# Reading an antibody interface on a clan AA aspartic protease

Target, a clan AA aspartic protease from Gemmataceae, possibly a single domain: MVTAGREPVVRLMVRGPGGDVQDVELVVDTGFTGALVLPAAVVTNLGLLWKSGGTAVLADGSTQQTDYYEAELEWLTGWVSVLAMSVGPEALLGMRLLASHRLAIEGSPGGAVEIVPWP

Starting antibody Fv, heavy and light variable domains: VH: QVQLVQSGAEVKKPGESVKVSCKASGYNSINRGIHWVRQAPGQGLEWMGWILMKFGDTQYNEKFKGRVTITADKSTSTAYMELSSLRSEDTAVYYCARGGTYFRYWGQGTTVTVSS VL: DIQMTQSPSSLSASVGDRVTITCKASQNVLKNLAWYQQKPGKAPKLLISSASSLQSGVPSRFSGSGSGTDFTLTISSLQPEDFATYFCQQVQFRPYTFGQGTKVEIK

In silico complex, binder last:
């Protein structure tokens, strides 16, 4: 669904290693090449396990230390394992998950956001 | 406030089964994994598995292969652990626990004694 | 399964002593390790998550350190209520395994 702020969002379940789940509103971000970005509060609430550190290059050219966590995501009809980056307050769904899918956005508030396998 | 309340102590004979209950109270209990951990007298702790009540998904420690079944009743927010083909080595305190994999909340424990 | 080996198995100490307990994993578990305290007849109590993160309500005399395969729980100044058994737990790989425990006794 497209929000009043003109962002395309989907709501998906994220699951931690101990079985805890949380429904998360994710902004679909075709400019993000990874799978997920999750806020620290979601990482803590689900007990996600740290996998690695790294650096992210921000829009202003600066770098920021990031942490990557293993999570499971409700994807189509099952659960997929993904790495979630924890940087900043946003929850994002990126191009790594959109690979082999068609994204359709009705670009007005309340408009549909649809992700289906493609080809 | 999260609370985990377990069923009472059990005395069983070898070859029988035991079913321990764990009633979870507090917010959002069905979205949380309920884990089972046991402790034989004077021994360490042993993780047995978990269930997510919302979907019924389970994960088991393979050590208990075919002997443990974890179930749940969403309407009562209660998880169950059933251990079959009991042996004297299964004498232990059985705990339910919650908090992801870092167990912040524990039940009071249920003593199961397996003796001839 | 990942084996978790604690050292020592037991120790005797006096009130005010600095106590150090170690935990060694048979494989790299990153920093995905917990420490628990257990008193007789009671369920374990979570002290530390993620190797070094102190849980709310746990006194600051408790601290954890380490990553990979070698981890340490430290009690900087032992108090009478700290006489208990301490367990580490790795949560990197299923099944989630615990150390055998370290009993801290009054000297």
């Amino acid at each position: 669904m497209v929000t009043a702020g003109r962002e395309p969002v989907v709501r998906l379940m994220v699951r931690g290693p101990g079985g805890d789940v949380q429904d998360v509103e994710l902004v679909v971000d075709t400019g993000f090449t990874g799978a997920l970005v999750l806020p620290a509060a979601v990482v803590t609430n689900l007990g996600l396990l740290w996998k690695s550190g790294g650096t992210a290059v921000l829009a202003d050219g600066s770098t920021q230390q990031t942490d990557y966590y293993e999570a499971e995501l409700e994807w189509l009809t099952g659960w997929v394992s993904v790495l979630a980056m924890s940087v900043g307050p946003e929850a994002l769904l990126g191009m790594r998950l959109l690979a082999s899918h068609r994204l359709a956005i009705e670009g007005s508030p309340g408009g549909a956001v649809e992700i289906v396998p493609w080809p | 406030q999260v609370q985990l309340v377990q069923s009472g102590a059990e005395v069983k004979k070898p070859g029988e089964s035991v079913k321990v209950s764990c009633k979870a109270s507090g917010y959002n209990s069905i979205n949380r994994g309920i884990h089972w951990v046991r402790q034989a007298p004077g021994q360490g702790l042993e993780w047995m598995g978990w269930i997510l009540m919302k979907f019924g998904d389970t994960q088991y420690n393979e050590k208990f292969k075919g002997r443990v079944t974890i179930t749940a009743d969403k309407s009562t927010s209660t998880a169950y652990m059933e251990l079959s083909s009991l042996r004297s080595e299964d004498t232990a305190v059985y705990y339910c626990a919650r908090g992801g994999t870092y167990f912040r909340y524990w039940g009071q424990g249920t003593t199961v004694t397996v003796s001839s | 399964d990942i084996q978790m080996t604690q050292s020592p198995s037991s120790l005797s100490a006096s009130v005010g002593d600095r106590v150090t307990i170690t935990c060694k994993a048979s494989q790299n578990v990153l920093k995905n390790l917990a420490w628990y305290q257990q008193k007789p007849g009671k369920a374990p109590k979570l002290l530390i998550s993620s190797a070094s993160s102190l849980q709310s309500g746990v006194p600051s005399r408790f601290s954890g350190s380490g990553s990979g395969t070698d981890f340490t729980l430290t009690i900087s100044s032992l108090q009478p209520e700290d006489f208990a058994t301490y367990f580490c737990q790795q949560v990197q790989f299923r099944p989630y395994t615990f150390g055998q425990g370290t009993k801290v006794e009054i000297k």

The target site combined a loop at P17 and G18, flanking strand residues (M13, R15, G19, D20 and V21), a stretch from helical N45 through L49 and W50 to K51, and W79 on another strand. The heavy chain mostly faced the first region, and the light chain mostly faced L49 to K51. Numbering is sequential along each chain, not by an antibody convention.

All structures and outcomes here came from computational prediction, and none was measured. Each round was compared with the parent sequence, the best design up to that point.

## Round 1

The changes were T to D at heavy-chain position 101 and Y to E at light-chain position 96. The threonine had rested against target P17, and the tyrosine had hydrogen-bonded to its backbone.

The result was a predicted loss, with no reliable binding pose. Two carboxylates probably suited this uncharged loop poorly, since neither could donate a hydrogen bond to a backbone carbonyl.

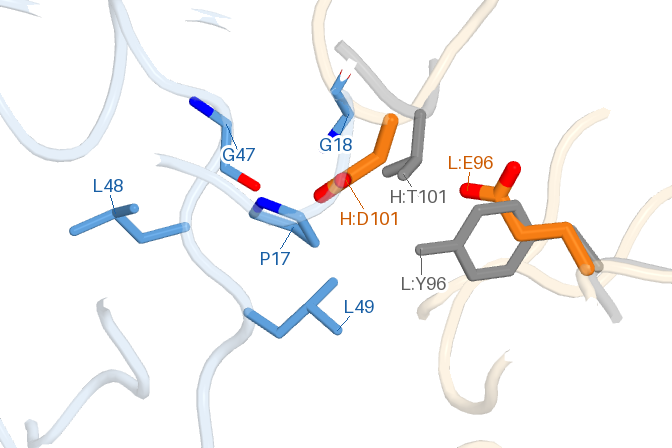
Heavy-chain T101D and light-chain Y96E near target P17, G18 and L49, with old side chains gray, new ones orange and target residues blue. Dashes in these pictures mark polar contacts in a single prediction; only those that persist from model to model count as bonds in the text.

## Round 2

The light chain received K to R at position 31 and Q to Y at position 92. K31 had lain against target W50, while Q92 had only grazed target L49 and K51.

A predicted loss followed, and the complex could not be modelled confidently. The larger side chains may have crowded this edge, though their effects could not be separated.

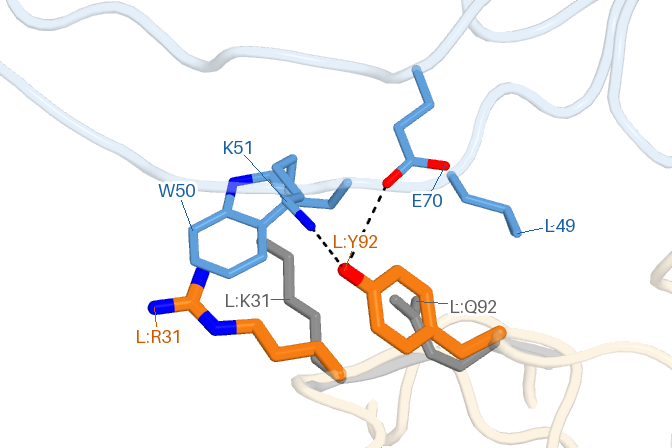
Light-chain K31R and Q92Y beside target L49, W50 and K51.

## Round 3

The same light-chain positions took K to I at 31 and Q to E at 92, again replacing the lysine on target W50 and the glutamine skimming target L49 and K51.

This pair gave a predicted gain and entered the parent sequence. I31 packed against target W50, and E92 formed a salt bridge with target K51. A nonpolar group on the indole and an acid beside the lysine were both plausible benefits, but neither was tested alone.

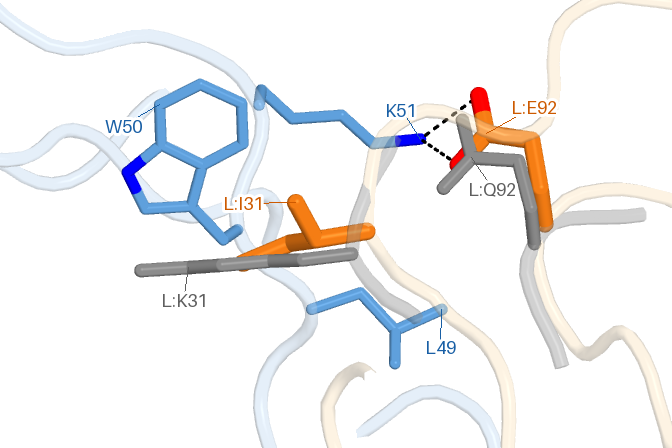
Light-chain K31I and Q92E beside target L49, W50 and K51.

## Round 4

Two heavy-chain changes came together, R to H at position 32 and G to H at position 100. R32 had packed and formed a salt bridge with target D20, and hydrogen-bonded to target N45, including its backbone. G100 had scarcely reached target G18 and D20.

The predicted loss was large, leaving no dependable pose. Histidine, shorter and mostly neutral, probably could not reproduce the arginine's network, and a ring at 100 may have added crowding.

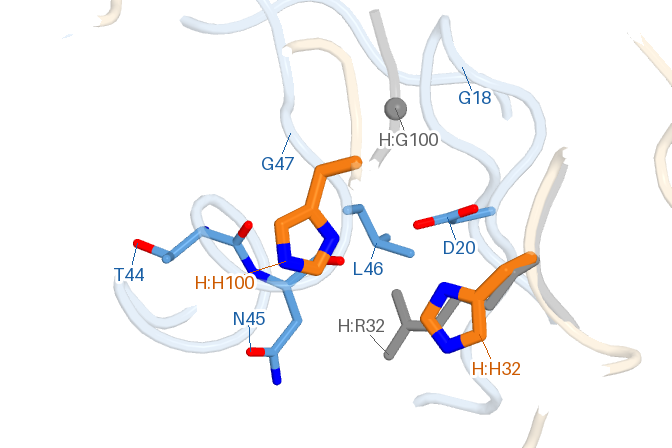
Heavy-chain R32H and G100H near target G18, D20 and N45.

## Round 5

This round combined G to D at heavy-chain position 33 with Y to K at light-chain position 96. The glycine's backbone had hydrogen-bonded to target D20, and the tyrosine had bonded to the backbone of target P17.

Together they produced a large predicted loss and an uncertain pose. An aspartate so near target D20 could have been repelled, while lysine may have been a poor substitute for the ring.

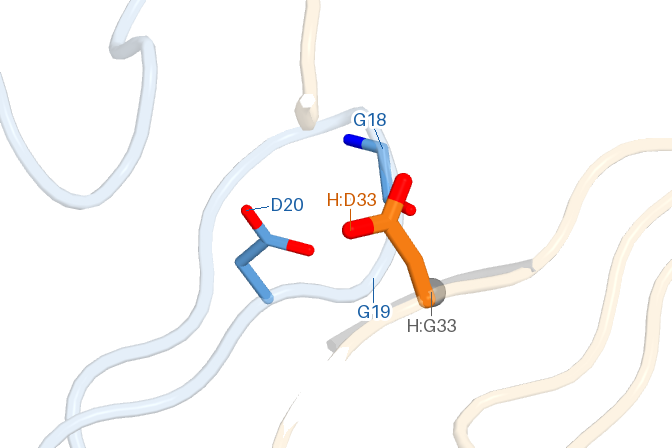
Heavy-chain G33D near target G18, G19 and D20, with the variant overlaid on the earlier design's pose.

## Round 6

The heavy chain took N to H at position 31 and L to H at position 52. Both original residues had touched target V21, and N31 had also shared a backbone-to-backbone hydrogen bond with it.

The prediction showed a large loss, without a convincing pose. Polar rings may have fitted badly around the valine's small hydrocarbon side chain.

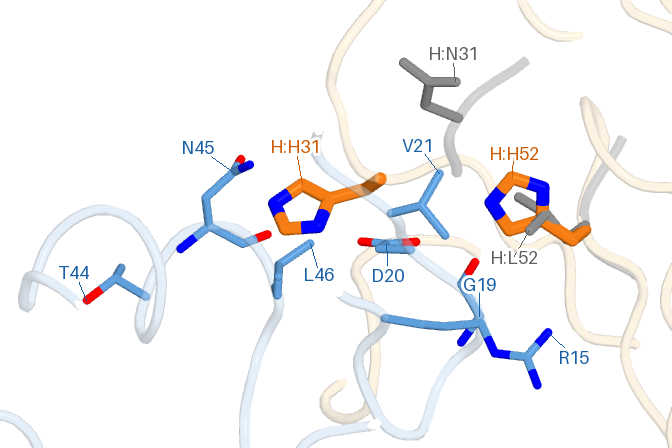
Heavy-chain N31H and L52H near target D20 and V21, with the variant overlaid on the earlier design's pose.

## Round 7

A single change, R to E at heavy-chain position 32, replaced the arginine linking target D20 and N45.

It brought a large predicted loss, and no trustworthy complex emerged. The likely reason was that glutamate removed the hydrogen-bond donors and set a negative charge against target D20.

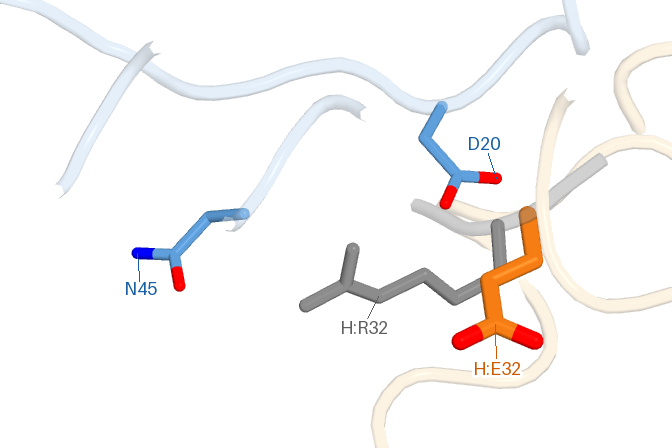
Heavy-chain R32E with target D20 and N45.

## Round 8

The heavy-chain changes were G to L at position 33 and K to R at position 54. G33 had bonded through its backbone to target D20, and K54 had leaned on target M13.

A large predicted loss resulted, with the pose unresolved. Leucine may have been too bulky where the backbone approached the target, although the arginine could also have contributed.

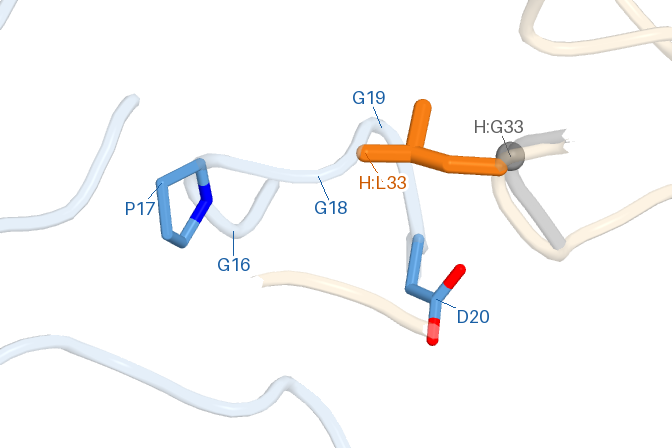
Heavy-chain G33L near target G18, G19 and D20, with the variant overlaid on the earlier design's pose.

## Round 9

The only change was H to L at heavy-chain position 35. The histidine had packed against target G18 and hydrogen-bonded to its backbone.

This was a large predicted loss, and the antibody could not be placed reliably. A target glycine offers mainly backbone, whose polar groups leucine could probably cover but not satisfy.

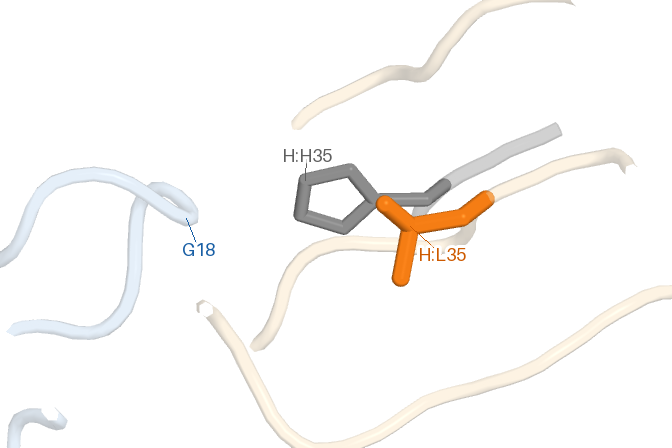
Heavy-chain H35L with target G18.

## Round 10

Heavy-chain position 32 was changed from R to Q, again replacing the partner of target D20 and N45.

The predicted loss was large, with no confident placement. Glutamine can donate hydrogen bonds and carries no negative charge, so repulsion alone could not explain the results here. Arginine's positive charge and reach both seemed to matter.

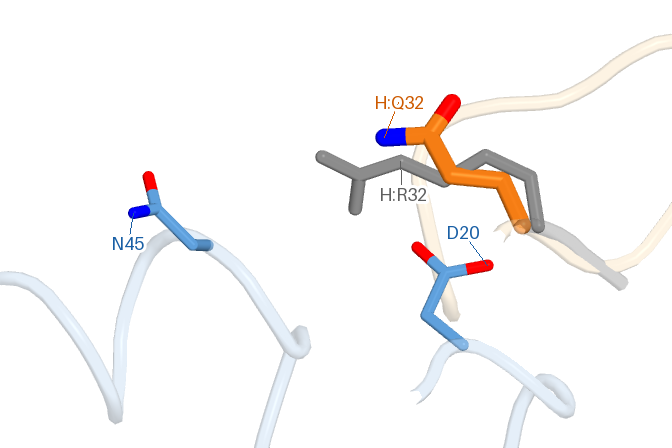
Heavy-chain R32Q with target D20 and N45.

## Round 11

N to D at heavy-chain position 28 accompanied R to K at light-chain position 94. Neither original residue had touched the target consistently.

The outcome was a predicted gain, and both changes joined the parent sequence. Light-chain K94 hydrogen-bonded to the backbone of target P17, while heavy-chain D28 made no steady contact and heavy-chain K54 lost its contact with target M13. The new bond offered a plausible explanation, but an indirect effect of D28 remained possible.

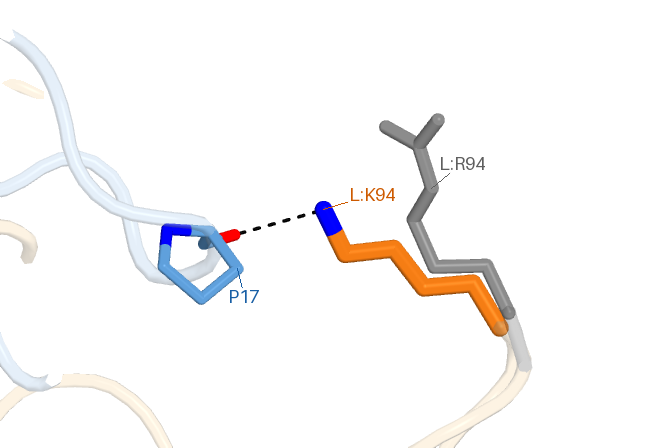
Light-chain R94K with target P17.

## Round 12

N to I at heavy-chain position 31 replaced the residue that had packed against target V21 and paired with its backbone.

The model returned a large predicted loss. I31 made no lasting target contact, heavy-chain R32 lost a hydrogen bond to target N45, and heavy-chain W50 left target G18, although heavy-chain T101 gained a bond to that glycine's backbone. Like histidine earlier, isoleucine still had the backbone atoms for pairing, so asparagine may have helped shape the loop.

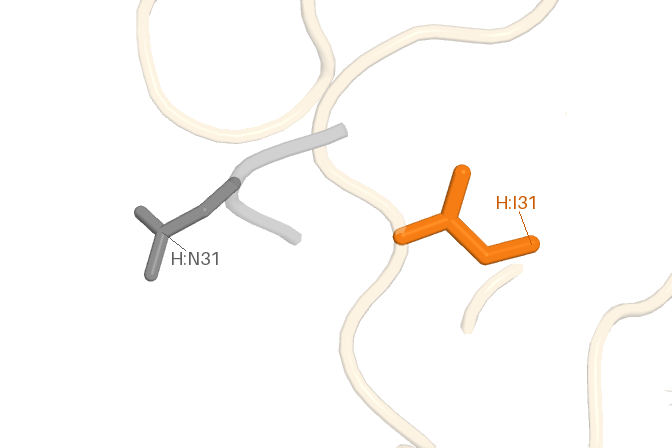
Heavy-chain N31I, with the old binder overlaid on the new pose and no target residue near enough to draw.

## Round 13

Y to W at light-chain position 96 replaced the tyrosine that had hydrogen-bonded to the backbone of target P17.

A predicted gain made this the new parent sequence. W96 packed against target P17 and G18, and heavy-chain T101 now touched target G47, while heavy-chain Y102 and light-chain V91 stopped packing on target L49. The broad indole apparently covered the loop well enough to outweigh the missing bond. A preference for an aromatic face would also fit the earlier paired changes to glutamate and lysine.

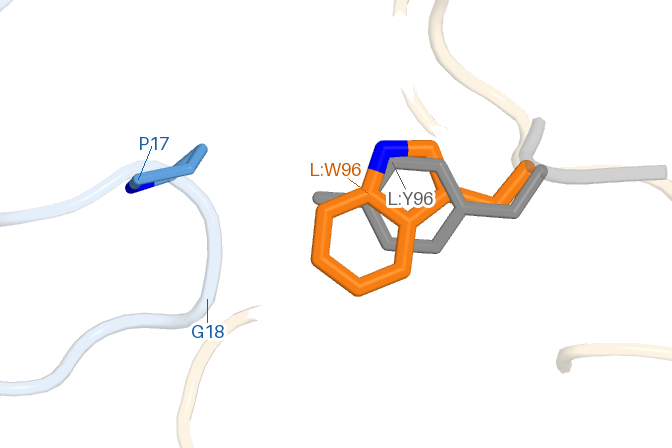
Light-chain Y96W with target P17 and G18.

## Round 14

The changes were T to P at heavy-chain position 101 and V to A at light-chain position 91. T101 had touched target P17 and G47 and bonded to the latter's backbone; V91 had just brushed target L49.

The prediction was essentially unchanged, so the parent sequence stayed. P101 lacked the hydrogen bond but packed on target P17, G47 and L49. A91 remained marginal, and heavy-chain W50 lost contact with target R15. Added packing may have offset what was given up.

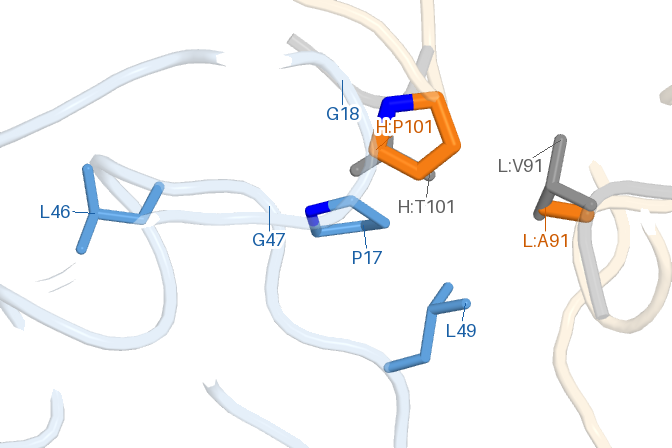
Heavy-chain T101P and light-chain V91A near target P17, G47 and L49.

## Round 15

The heavy chain received G to Y at position 33 and T to H at position 101. G33 had made its backbone bond to target D20, and T101 had sat against target P17 and G47.

The pair caused a large predicted loss and yielded no credible pose. Either ring may have been too big for its space. Every replacement of G33 had accompanied a large predicted loss, though always with a second change.

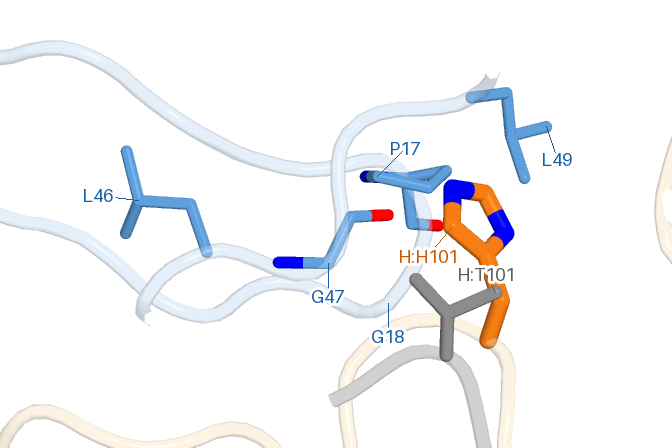
Heavy-chain T101H near target P17, G47 and L49, with the variant overlaid on the earlier design's pose.

## Round 16

D to S at heavy-chain position 57 came with L to F at light-chain position 30. The aspartate had formed a salt bridge with target R15, and the leucine had packed against target W50 and K51.

Here the predicted loss was large, and the pose was uncertain. Serine could not preserve the charge pair, and phenylalanine may have fitted poorly; either could have been responsible.

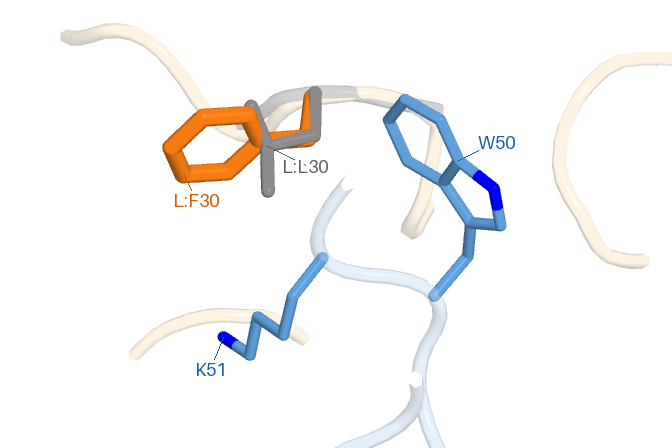
Light-chain L30F beside target W50 and K51, with the variant overlaid on the earlier design's pose.

## The best design and what the target favored

The best design came from round 13: VH: QVQLVQSGAEVKKPGESVKVSCKASGYDSINRGIHWVRQAPGQGLEWMGWILMKFGDTQYNEKFKGRVTITADKSTSTAYMELSSLRSEDTAVYYCARGGTYFRYWGQGTTVTVSS VL: DIQMTQSPSSLSASVGDRVTITCKASQNVLINLAWYQQKPGKAPKLLISSASSLQSGVPSRFSGSGSGTDFTLTISSLQPEDFATYFCQQVEFKPWTFGQGTKVEIK

It carried heavy-chain N28D and light-chain K31I, Q92E, R94K and Y96W. Its interface was confidently modelled, and its predicted gain over the start was large.

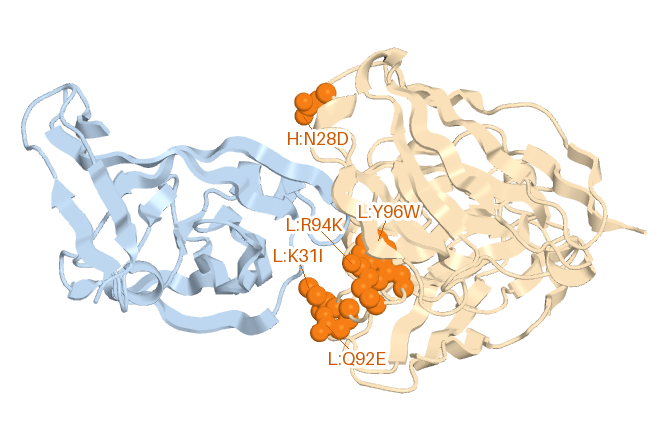
The final complex, with the target pale blue, the antibody pale orange and side chains differing from the start as orange spheres.

The predictions favored preserving the heavy-chain core: N31 against target V21, positively charged R32 spanning target D20 and N45, and polar H35 at the backbone of target G18. Single changes supported each of these. Paired changes suggested keeping heavy-chain G33 tiny, L52 nonpolar, D57 acidic opposite target R15, and position 101 compact and uncharged. Heavy-chain W50 on target R15, G18 and G19, and F55 on target M13 and W79, supplied aromatic packing but were never varied.

On the light chain, the predictions favored a broad aromatic at 96 over target P17 and G18. With less certainty, they favored lysine at 94 for the backbone of target P17, aliphatic residues at 30 and 31 against target W50, and an acid at 92 opposite target K51. They argued against acids facing target D20, extra bulk at close backbone contacts, and nonpolar replacements for heavy-chain N31 or H35.